Substitutions in a minibinder against a Photorhabdus DUF6392 family protein

The target is a DUF6392 family protein from Photorhabdus, with this sequence: MKIMVINIKELIDNLGQTAEQLIEKEIIPTNKFEYLFEGDDEFFCKPEPGLRLTFHNVSRRLHSVEFVLINVYDNNDSYNGDMPPPFLNSMDKTTVRTLMGEPDSSGGPKKVPVIGLMGGFDAYILKLREQYPNTNINFSYLTDFRVDVLAFEQVVYTQDTSKCMFEKRLCC

The starting minibinder is: MSLEERIERVLKQIIELELRYARGRISEERYEKKLKSRRKILKELLRIARELNLEEFFYEHFDERMLEYLFKLVKEIEEEMRKQ

Folding the sequences together gives this model.
């Protein structure tokens, strides 16, 4: 089986395209698509270790490109390919805030039942719109504030940005 | 699909919900709703495993964090049965 090399910038530039369009354009290879939850409003594929693409169920459009830079559950499922500029494979919260400024939304450390303690997140709305138009960029952190996940998400305009309760996925 | 595989699948779903919640990618309302649904299914699977005396094989399939969570749910099941 031949592994296609994915152009990361091109992939992110195609947020909003359908899974079928991405394959037809040879942006991603033919993939096995999965649902995590029965009856879920999303499906996903993982074309490379640590790279996860999530699609809306009905429209089949790509809405999230996630880079798992550090996988605390599986060291073999970490992304080590080309990074979307200006980001680095190894970053911490100080580096992120130097690059991106103050986050539009953030959360502190949070303890969850199975995983344990997580280090929080910083979310940026349309922050790098020249490089990544119509794209939100999110950083999640380990407890030592290294970035474990970098995500590029399609902007959803359902009401003004101060009222996220009208985003289709968050309201349902 | 084996009982152990079904339990593992639901645990992975719960882990994913926790990650989404901790990373600000899912609302608390939606997280709690989906978690409640998944815990209900997991408890039913654990009730079956207990009836079949299969709990001893969990030590071979699940890591320490998963086992701790599973046994907490078994204790909840036992408490619920006593109140009947």
């Amino acid at each position: 089986m031949k592994i296609m090399v994915i152009n990361i910038k091109e992939l992110i530039d195609n947020l909003g395209q359908t899974a079928e369009q991405l394959i037809e354009k040879e942006i991603i290879p033919t993939n096995k698509f999965e649902y995590l939850f029965e009856g879920d409003d999303e499906f996903f594929c993982k074309p490379e270790p640590g790279l996860r693409l999530t699609f809306h169920n009905v429209s089949r459009r790509l809405h999230s490109v996630e880079f798992v830079l550090i996988n605390v559950y599986d060291n073999n499922d970490s992304y080590n390919g080309d990074m979307p500029p200006p980001f680095l494979n190894s970053m911490d919260k100080t580096t992120v805030r130097t690059l991106m400024g103050e986050p539009d939304s953030s959360g502190g450390p949070k303890k969850v039942p199975v995983i344990g303690l997580m280090g929080g997140f910083d979310a940026y709305i349309l922050k790098l719109r020249e490089q990544y138009p119509n794209t939100n960029i999110n950083f999640s952190y380990l407890t030592d504030f290294r970035v474990d996940v970098l995500a590029f998400e399609q902007v959803v305009y359902t009401q003004d940005t101060s009222k996220c309760m009208f985003e289709k996925r968050l309201c349902c | 699909m084996s009982l152990e595989e079904r339990i593992e699948r639901v645990l992975k779903q719960i882990i994913e919900l926790e990650l989404r919640y901790a990373r600000g990618r899912i609302s608390e309302e939606r997280y709690e709703k989906k978690l409640k649904s998944r815990r209900k299914i997991l408890k039913e699977l654990l009730r079956i495993a207990r009836e079949l005396n299969l709990e001893e094989f969990f030590y071979e399939h699940f890591d320490e964090r998963m086992l701790e969570y599973l046994f907490k749910l078994v204790k909840e099941i036992e408490e619920e049965m006593r109140k009947q």

Every structure and binding outcome here comes from computation, not from experiment.

Design 1. We begin with p.Leu17Val + p.Arg30Gln. Binder Leu17 rests against target Phe37, and binder Arg30 hydrogen-bonds to the backbone of target Cys172. Incorporating the pair is predicted to leave affinity about the same, so the starting sequence remains the running best. The smaller valine still reaches Phe37, while the glutamine finds no lasting partner, which suggests that the Cys172 bond matters little.

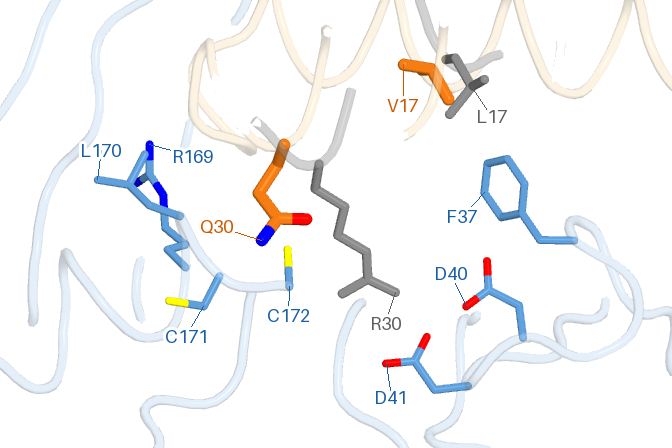
Substitutions p.Leu17Val and p.Arg30Gln with target Phe37 and Cys172, old side chains in gray, new ones in orange and target residues in blue. Throughout, dashed lines are the polar contacts of just the one model drawn; a bond that most other predictions lack is treated as absent in the text.

Design 2. Next is p.Lys33Glu + p.Ser37Trp + p.Met66Glu, at binder positions with no steady hold on the target. The predicted affinity conferred by this trio exceeds that of the running best, and we carry all three forward. Only the new Glu66 reaches the target, just grazing Val114, so the contacts do not explain the gain.

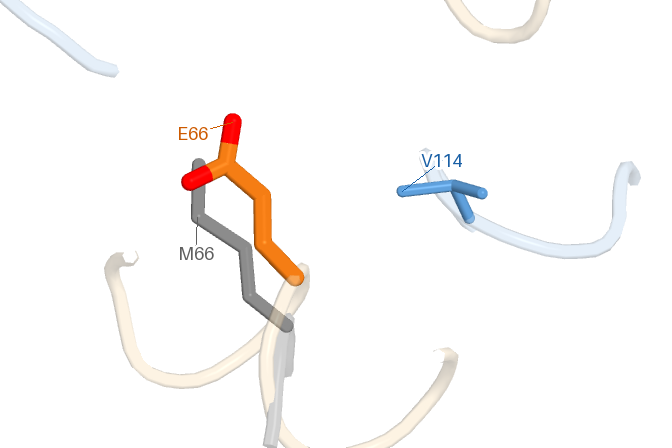
Substitution p.Met66Glu with target Val114.

Design 3. Now take p.Glu16Ser + p.Arg20Val + p.Arg23Glu, all in the binder's first helix. Glu16 lies against target Leu36 and Phe37 and pairs with target Arg52. Arg20 forms a salt bridge with target Glu42. Arg23 bridges to target Asp148, hydrogen-bonds to Ser140 and leans on Met118 and Val149. Modelled with the target, the variant is seemingly a far weaker binder, and we drop it. No reliable pose emerges, plausibly because these salt bridges are all disrupted together.

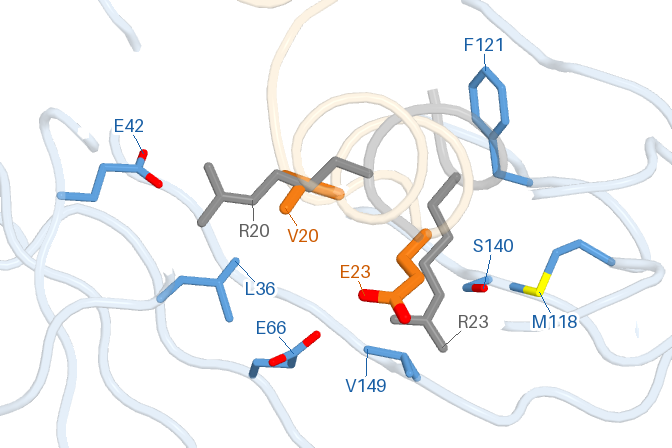
Substitutions p.Arg20Val and p.Arg23Glu with target Glu42, Met118, Ser140 and Val149.

Design 4. In p.Leu19Ile + p.Arg30Gln + p.Val74Leu, only binder Leu19 starts out in steady contact, against target Ile115 and Met118. Predicted affinity goes up, and this becomes the running best. Ile19 keeps Met118, while binder Gln30 and Leu74 stay off the target. The contacts offer no clear reason, and no single substitution can take the credit.

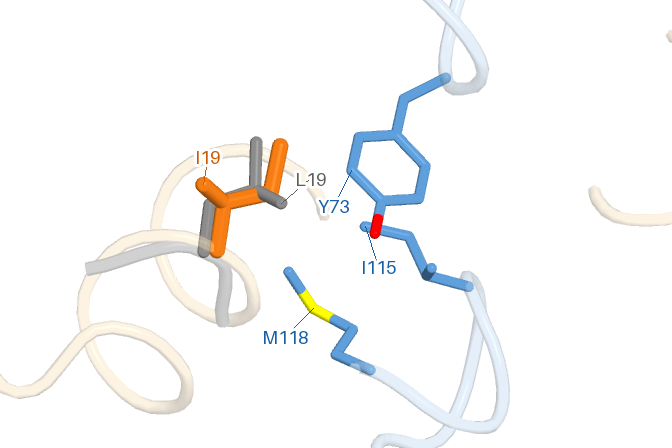
Substitution p.Leu19Ile with target Ile115 and Met118.

Design 5. Consider p.Glu4Arg + p.Gln13Ser + p.Tyr21Lys. Binder Glu4 has no partner, Gln13 touches target Leu36 and Phe37 and hydrogen-bonds to the Leu36 backbone, and Tyr21 lies along target Lys110. Following these substitutions, predicted binding is essentially unaltered, and design 4 stays. Ser13 keeps the packing without the hydrogen bond, and Lys21 lets go. A new salt bridge from binder Arg6 to target Glu38 may help offset these losses.

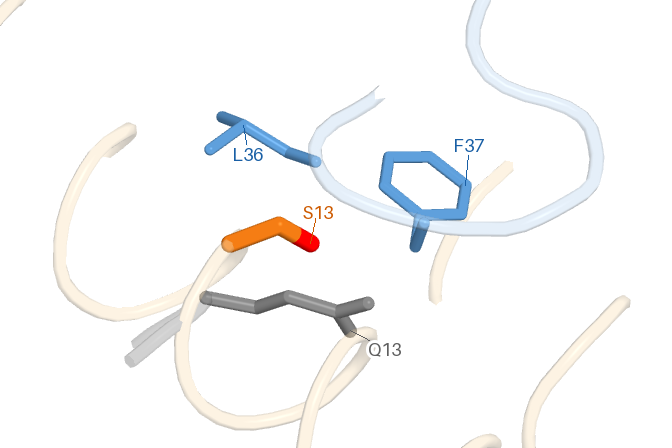
Substitution p.Gln13Ser with target Leu36 and Phe37.

Design 6. We move to the binder's loop with p.Gly24Lys + p.Ile26Trp. Gly24 just brushes target Phe121, and Ile26 has no steady contact. The computed verdict is a large setback, so neither is kept. Lys24 settles on Phe121, and Trp26 reaches target Leu36 and Glu42, but the binder shifts and its Glu18 loses a backbone hydrogen bond to target Val114. The loop may have no room for such bulk, or may need glycine's flexibility.

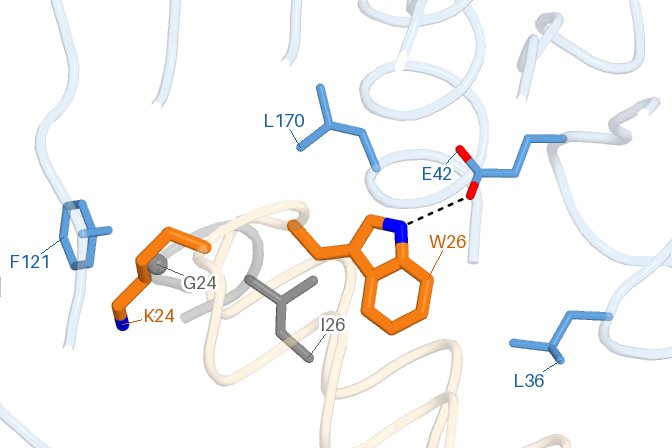
Substitutions p.Gly24Lys and p.Ile26Trp with target Leu36, Glu42 and Phe121.

Design 7. Here is p.Arg9His + p.Ile26Trp + p.Tyr69Arg. Binder Arg9 binds target Glu38 and the Tyr35 backbone, Ile26 is unengaged, and Tyr69 covers target Pro113 and Val114. Incorporating these is predicted to reduce affinity sharply, and we discard them. There is no trustworthy pose to inspect. Putting a charge on that hydrophobic patch could be costly, though Trp26, shared with design 6, is also suspect.

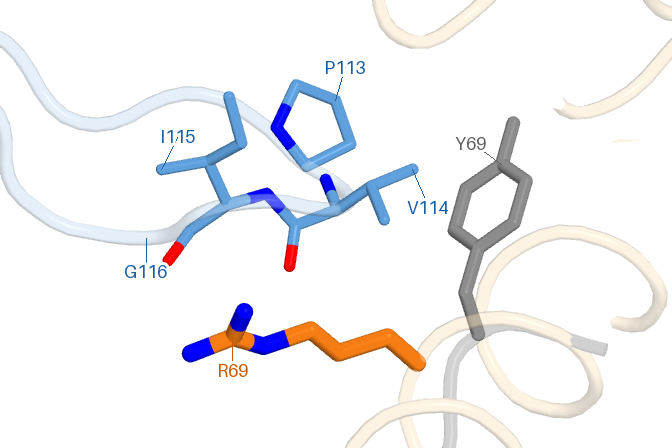
Substitution p.Tyr69Arg, laid onto the earlier design's pose, with target Pro113 and Val114.

Design 8. Next comes p.Arg20Ser + p.Arg23Lys + p.Lys34Gln. Binder Arg20 and Arg23 bridge to target Glu42 and Asp148 respectively, while Lys34 has no steady partner. The predicted affinity trails far behind that of the running best, which stays. Ser20 and Gln34 make no lasting contact. Lys23 still touches target Ser140 but loses the hydrogen bond and salt bridge, suggesting that charge alone cannot replace arginine's reach and branched tip.

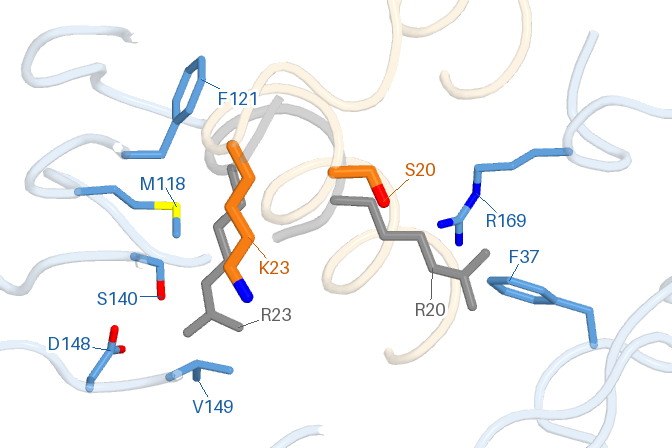
Substitutions p.Arg20Ser and p.Arg23Lys with target Phe37, Ser140, Asp148 and Val149.

Design 9. In p.Lys12Arg + p.Arg25Phe, binder Lys12 skims target Leu36, and Arg25 pairs with target Glu66 and Glu153. The modelled variant is seemingly a much weaker binder and is set aside. Arg12 has no partner, Phe25 lies across target Asn138, Ser140, Val149 and Ala151, and the pose moves. The ring's packing probably cannot repay the lost salt bridges.

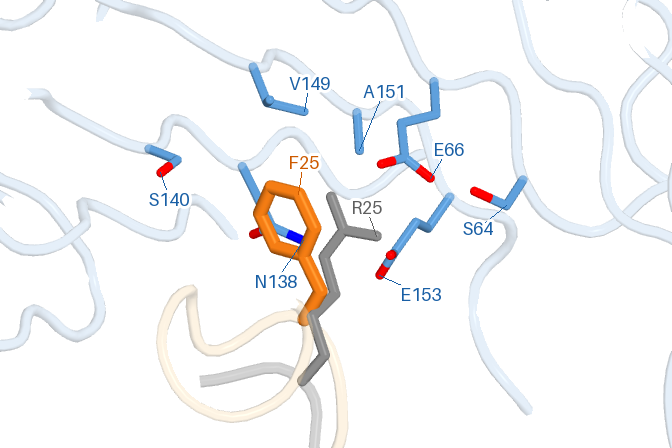
Substitution p.Arg25Phe with target Glu66, Ser140, Val149 and Glu153.

Design 10. Now try p.Ile19Arg + p.Arg23Glu + p.Tyr69Met. Binder Ile19 touches target Met118, Arg23 holds target Ser140, Val149 and Asp148, and Tyr69 covers target Pro113 and Val114. Predicted affinity goes down steeply, and design 4 stays. Arg19 hardly meets its hydrophobic neighbours, and Met69 trades target Pro113 for Tyr73. Glu23 keeps Ser140 but loses Asp148 and approaches target Glu66, where repulsion likely adds to the damage.

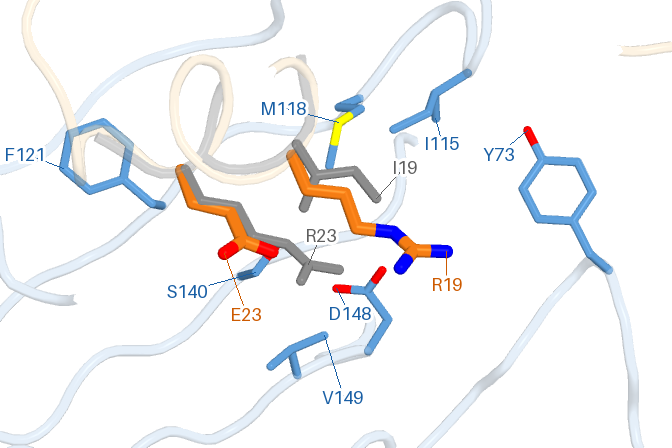
Substitutions p.Ile19Arg and p.Arg23Glu with target Met118, Ser140 and Asp148.

Design 11. We turn to p.Ile14Ser + p.Glu16Leu. Binder Ile14 grazes target Val114, and Glu16 contacts target Leu36, Phe37 and Arg52. Following these substitutions, predicted binding is reduced, so neither is kept. Ser14 loses touch, Leu16 keeps only Leu36, and the binder shifts, weakening the hold of its Glu18 on target Val112 and Val114. Leucine's inability to form a salt bridge may contribute.

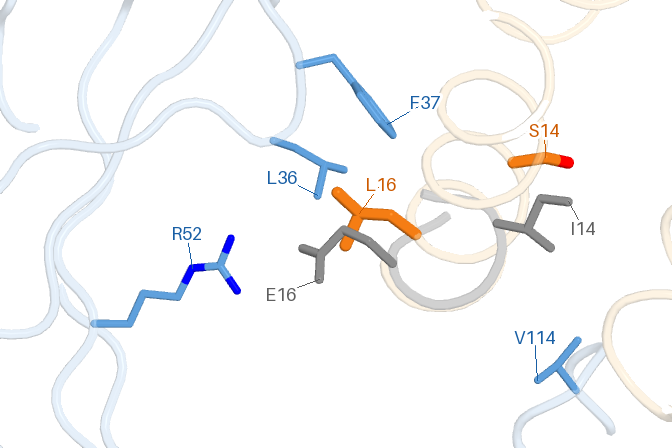
Substitutions p.Ile14Ser and p.Glu16Leu with target Leu36, Phe37, Arg52 and Val114.

Design 12. Take p.Glu16Lys + p.Arg20Lys. Binder Glu16 pairs with target Arg52, and Arg20 pairs with target Glu42 while also sitting near the like-charged Arg52. In summary, the prediction is an improvement, giving a new running best. Lys16 still lies against target Leu36 and Phe37 and now bridges to Asp40, Asp41 and Glu42. Lys20 keeps Glu42 without crowding Arg52. Positive charge appears to suit this acidic stretch, though the two effects cannot be separated.

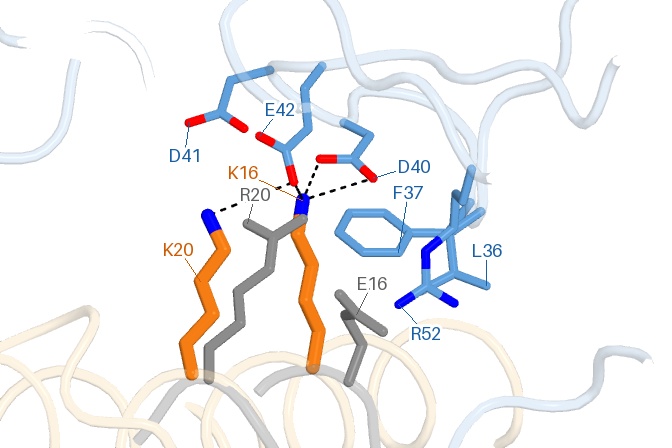
Substitutions p.Glu16Lys and p.Arg20Lys with target Asp40, Asp41, Glu42 and Arg52.

Design 13. Next is p.Lys16Glu + p.Glu18Asp + p.Glu29Arg. Binder Lys16 holds the acidic stretch, Glu29 is unengaged, and Glu18 lies along target Val112 to Val114, hydrogen-bonding to the backbone of Val114 and Ile115. Incorporating these is expected to reduce affinity, and design 12 stays. The pose shifts, Glu16 returns to target Arg52, and Asp18 loses its hydrogen bonds, probably because it is a carbon too short. Either contact change could account for the drop.

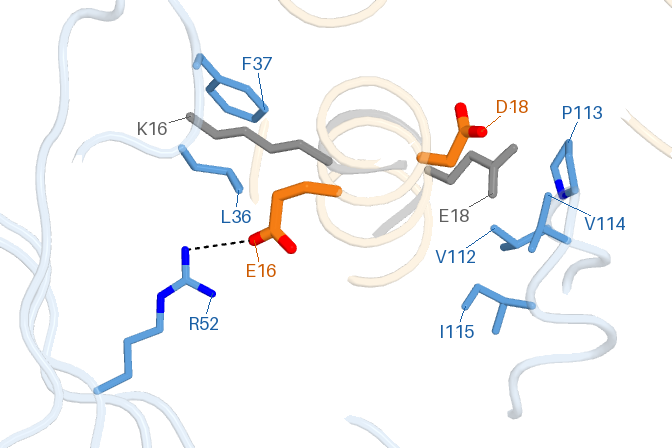
Substitutions p.Lys16Glu and p.Glu18Asp with target Arg52, Val114 and Ile115.

Design 14. In p.Glu4Arg + p.Ala22Gly + p.Glu29Arg, only binder Ala22 touches the target, at Met118. The predicted affinity roughly equals that of the running best, which we retain. Neither arginine engages, and Gly22 lightly brushes target Met118, Gly120 and Phe121. The alanine's methyl group seems dispensable.

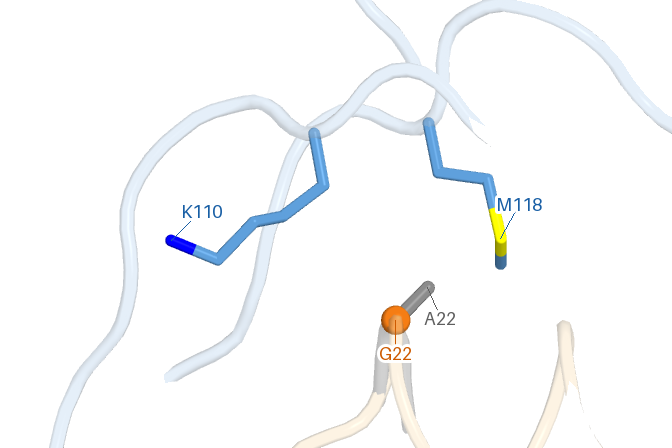
Substitution p.Ala22Gly with target Lys110 and Met118.

Design 15. Consider p.Arg9His + p.Ile15Leu + p.Lys16Ala. Binder Arg9 hydrogen-bonds to the target's Glu38 backbone, Ile15 rests on target Val114 and Ile115, and Lys16 bridges to the acidic stretch. The modelled variant is seemingly a far weaker binder and is not kept. His9 bonds to the target's Leu36 backbone instead, Leu15 preserves the packing, and Ala16 touches nothing steadily. Losing the lysine is the likeliest cause, although it is not tested alone.

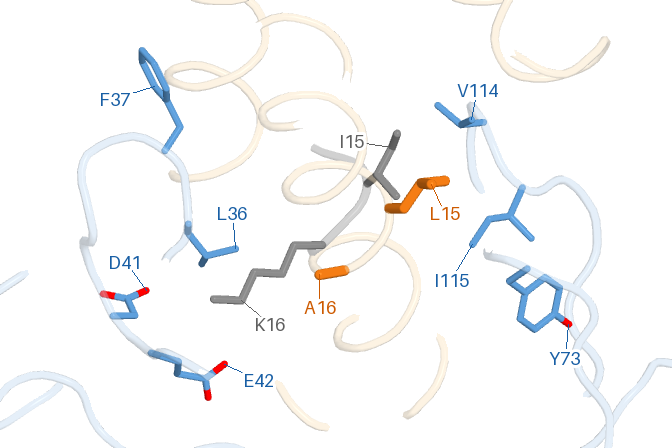
Substitutions p.Ile15Leu and p.Lys16Ala with target Asp41, Glu42, Val114 and Ile115.

The overall best is design 12, which also carries the substitutions of designs 2 and 4. It is predicted to bind far better than the starting minibinder, with a confidently modelled interface. Its sequence is: MSLEERIERVLKQIIKLEIKYARGRISEEQYEEKLKWRRKILKELLRIARELNLEEFFYEHFDERELEYLFKLLKEIEEEMRKQ

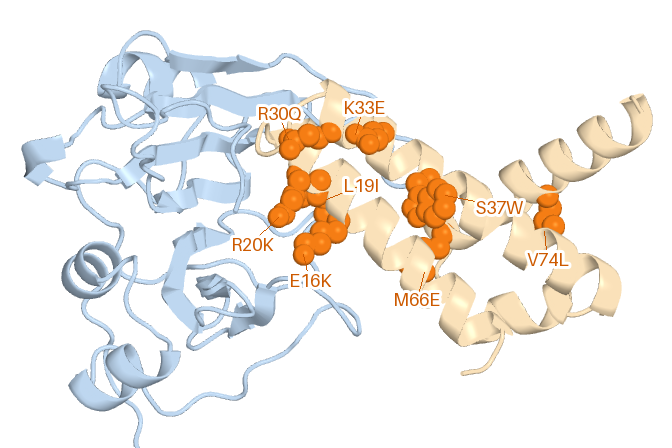
The final complex, with the target in pale blue, the binder in pale orange and side chains that differ from the start as orange spheres.

So what does this target want? The predictions favor a first helix and adjoining loop that present long, positive side chains to its acidic residues. That means binder lysines at 16 and 20 for target Asp40 to Glu42, Arg23 for target Asp74, Ser140 and Asp148, and Arg25 for target Glu66 and Glu153. Along the target's hydrophobic loop from Val112 to Met118, they favor nonpolar binder side chains at 15 and 19, Tyr69, and a glutamate at 18 long enough to reach the backbone.

Binder positions 13, 17, 21, 22 and 30 appear more forgiving. The predictions argue against shortening the side chain at 16 or 20, replacing Arg23 or Arg25, putting a charge at 19 or 69, and adding bulk at 24 or 26. Since every design combines substitutions, these position-by-position preferences remain inferences.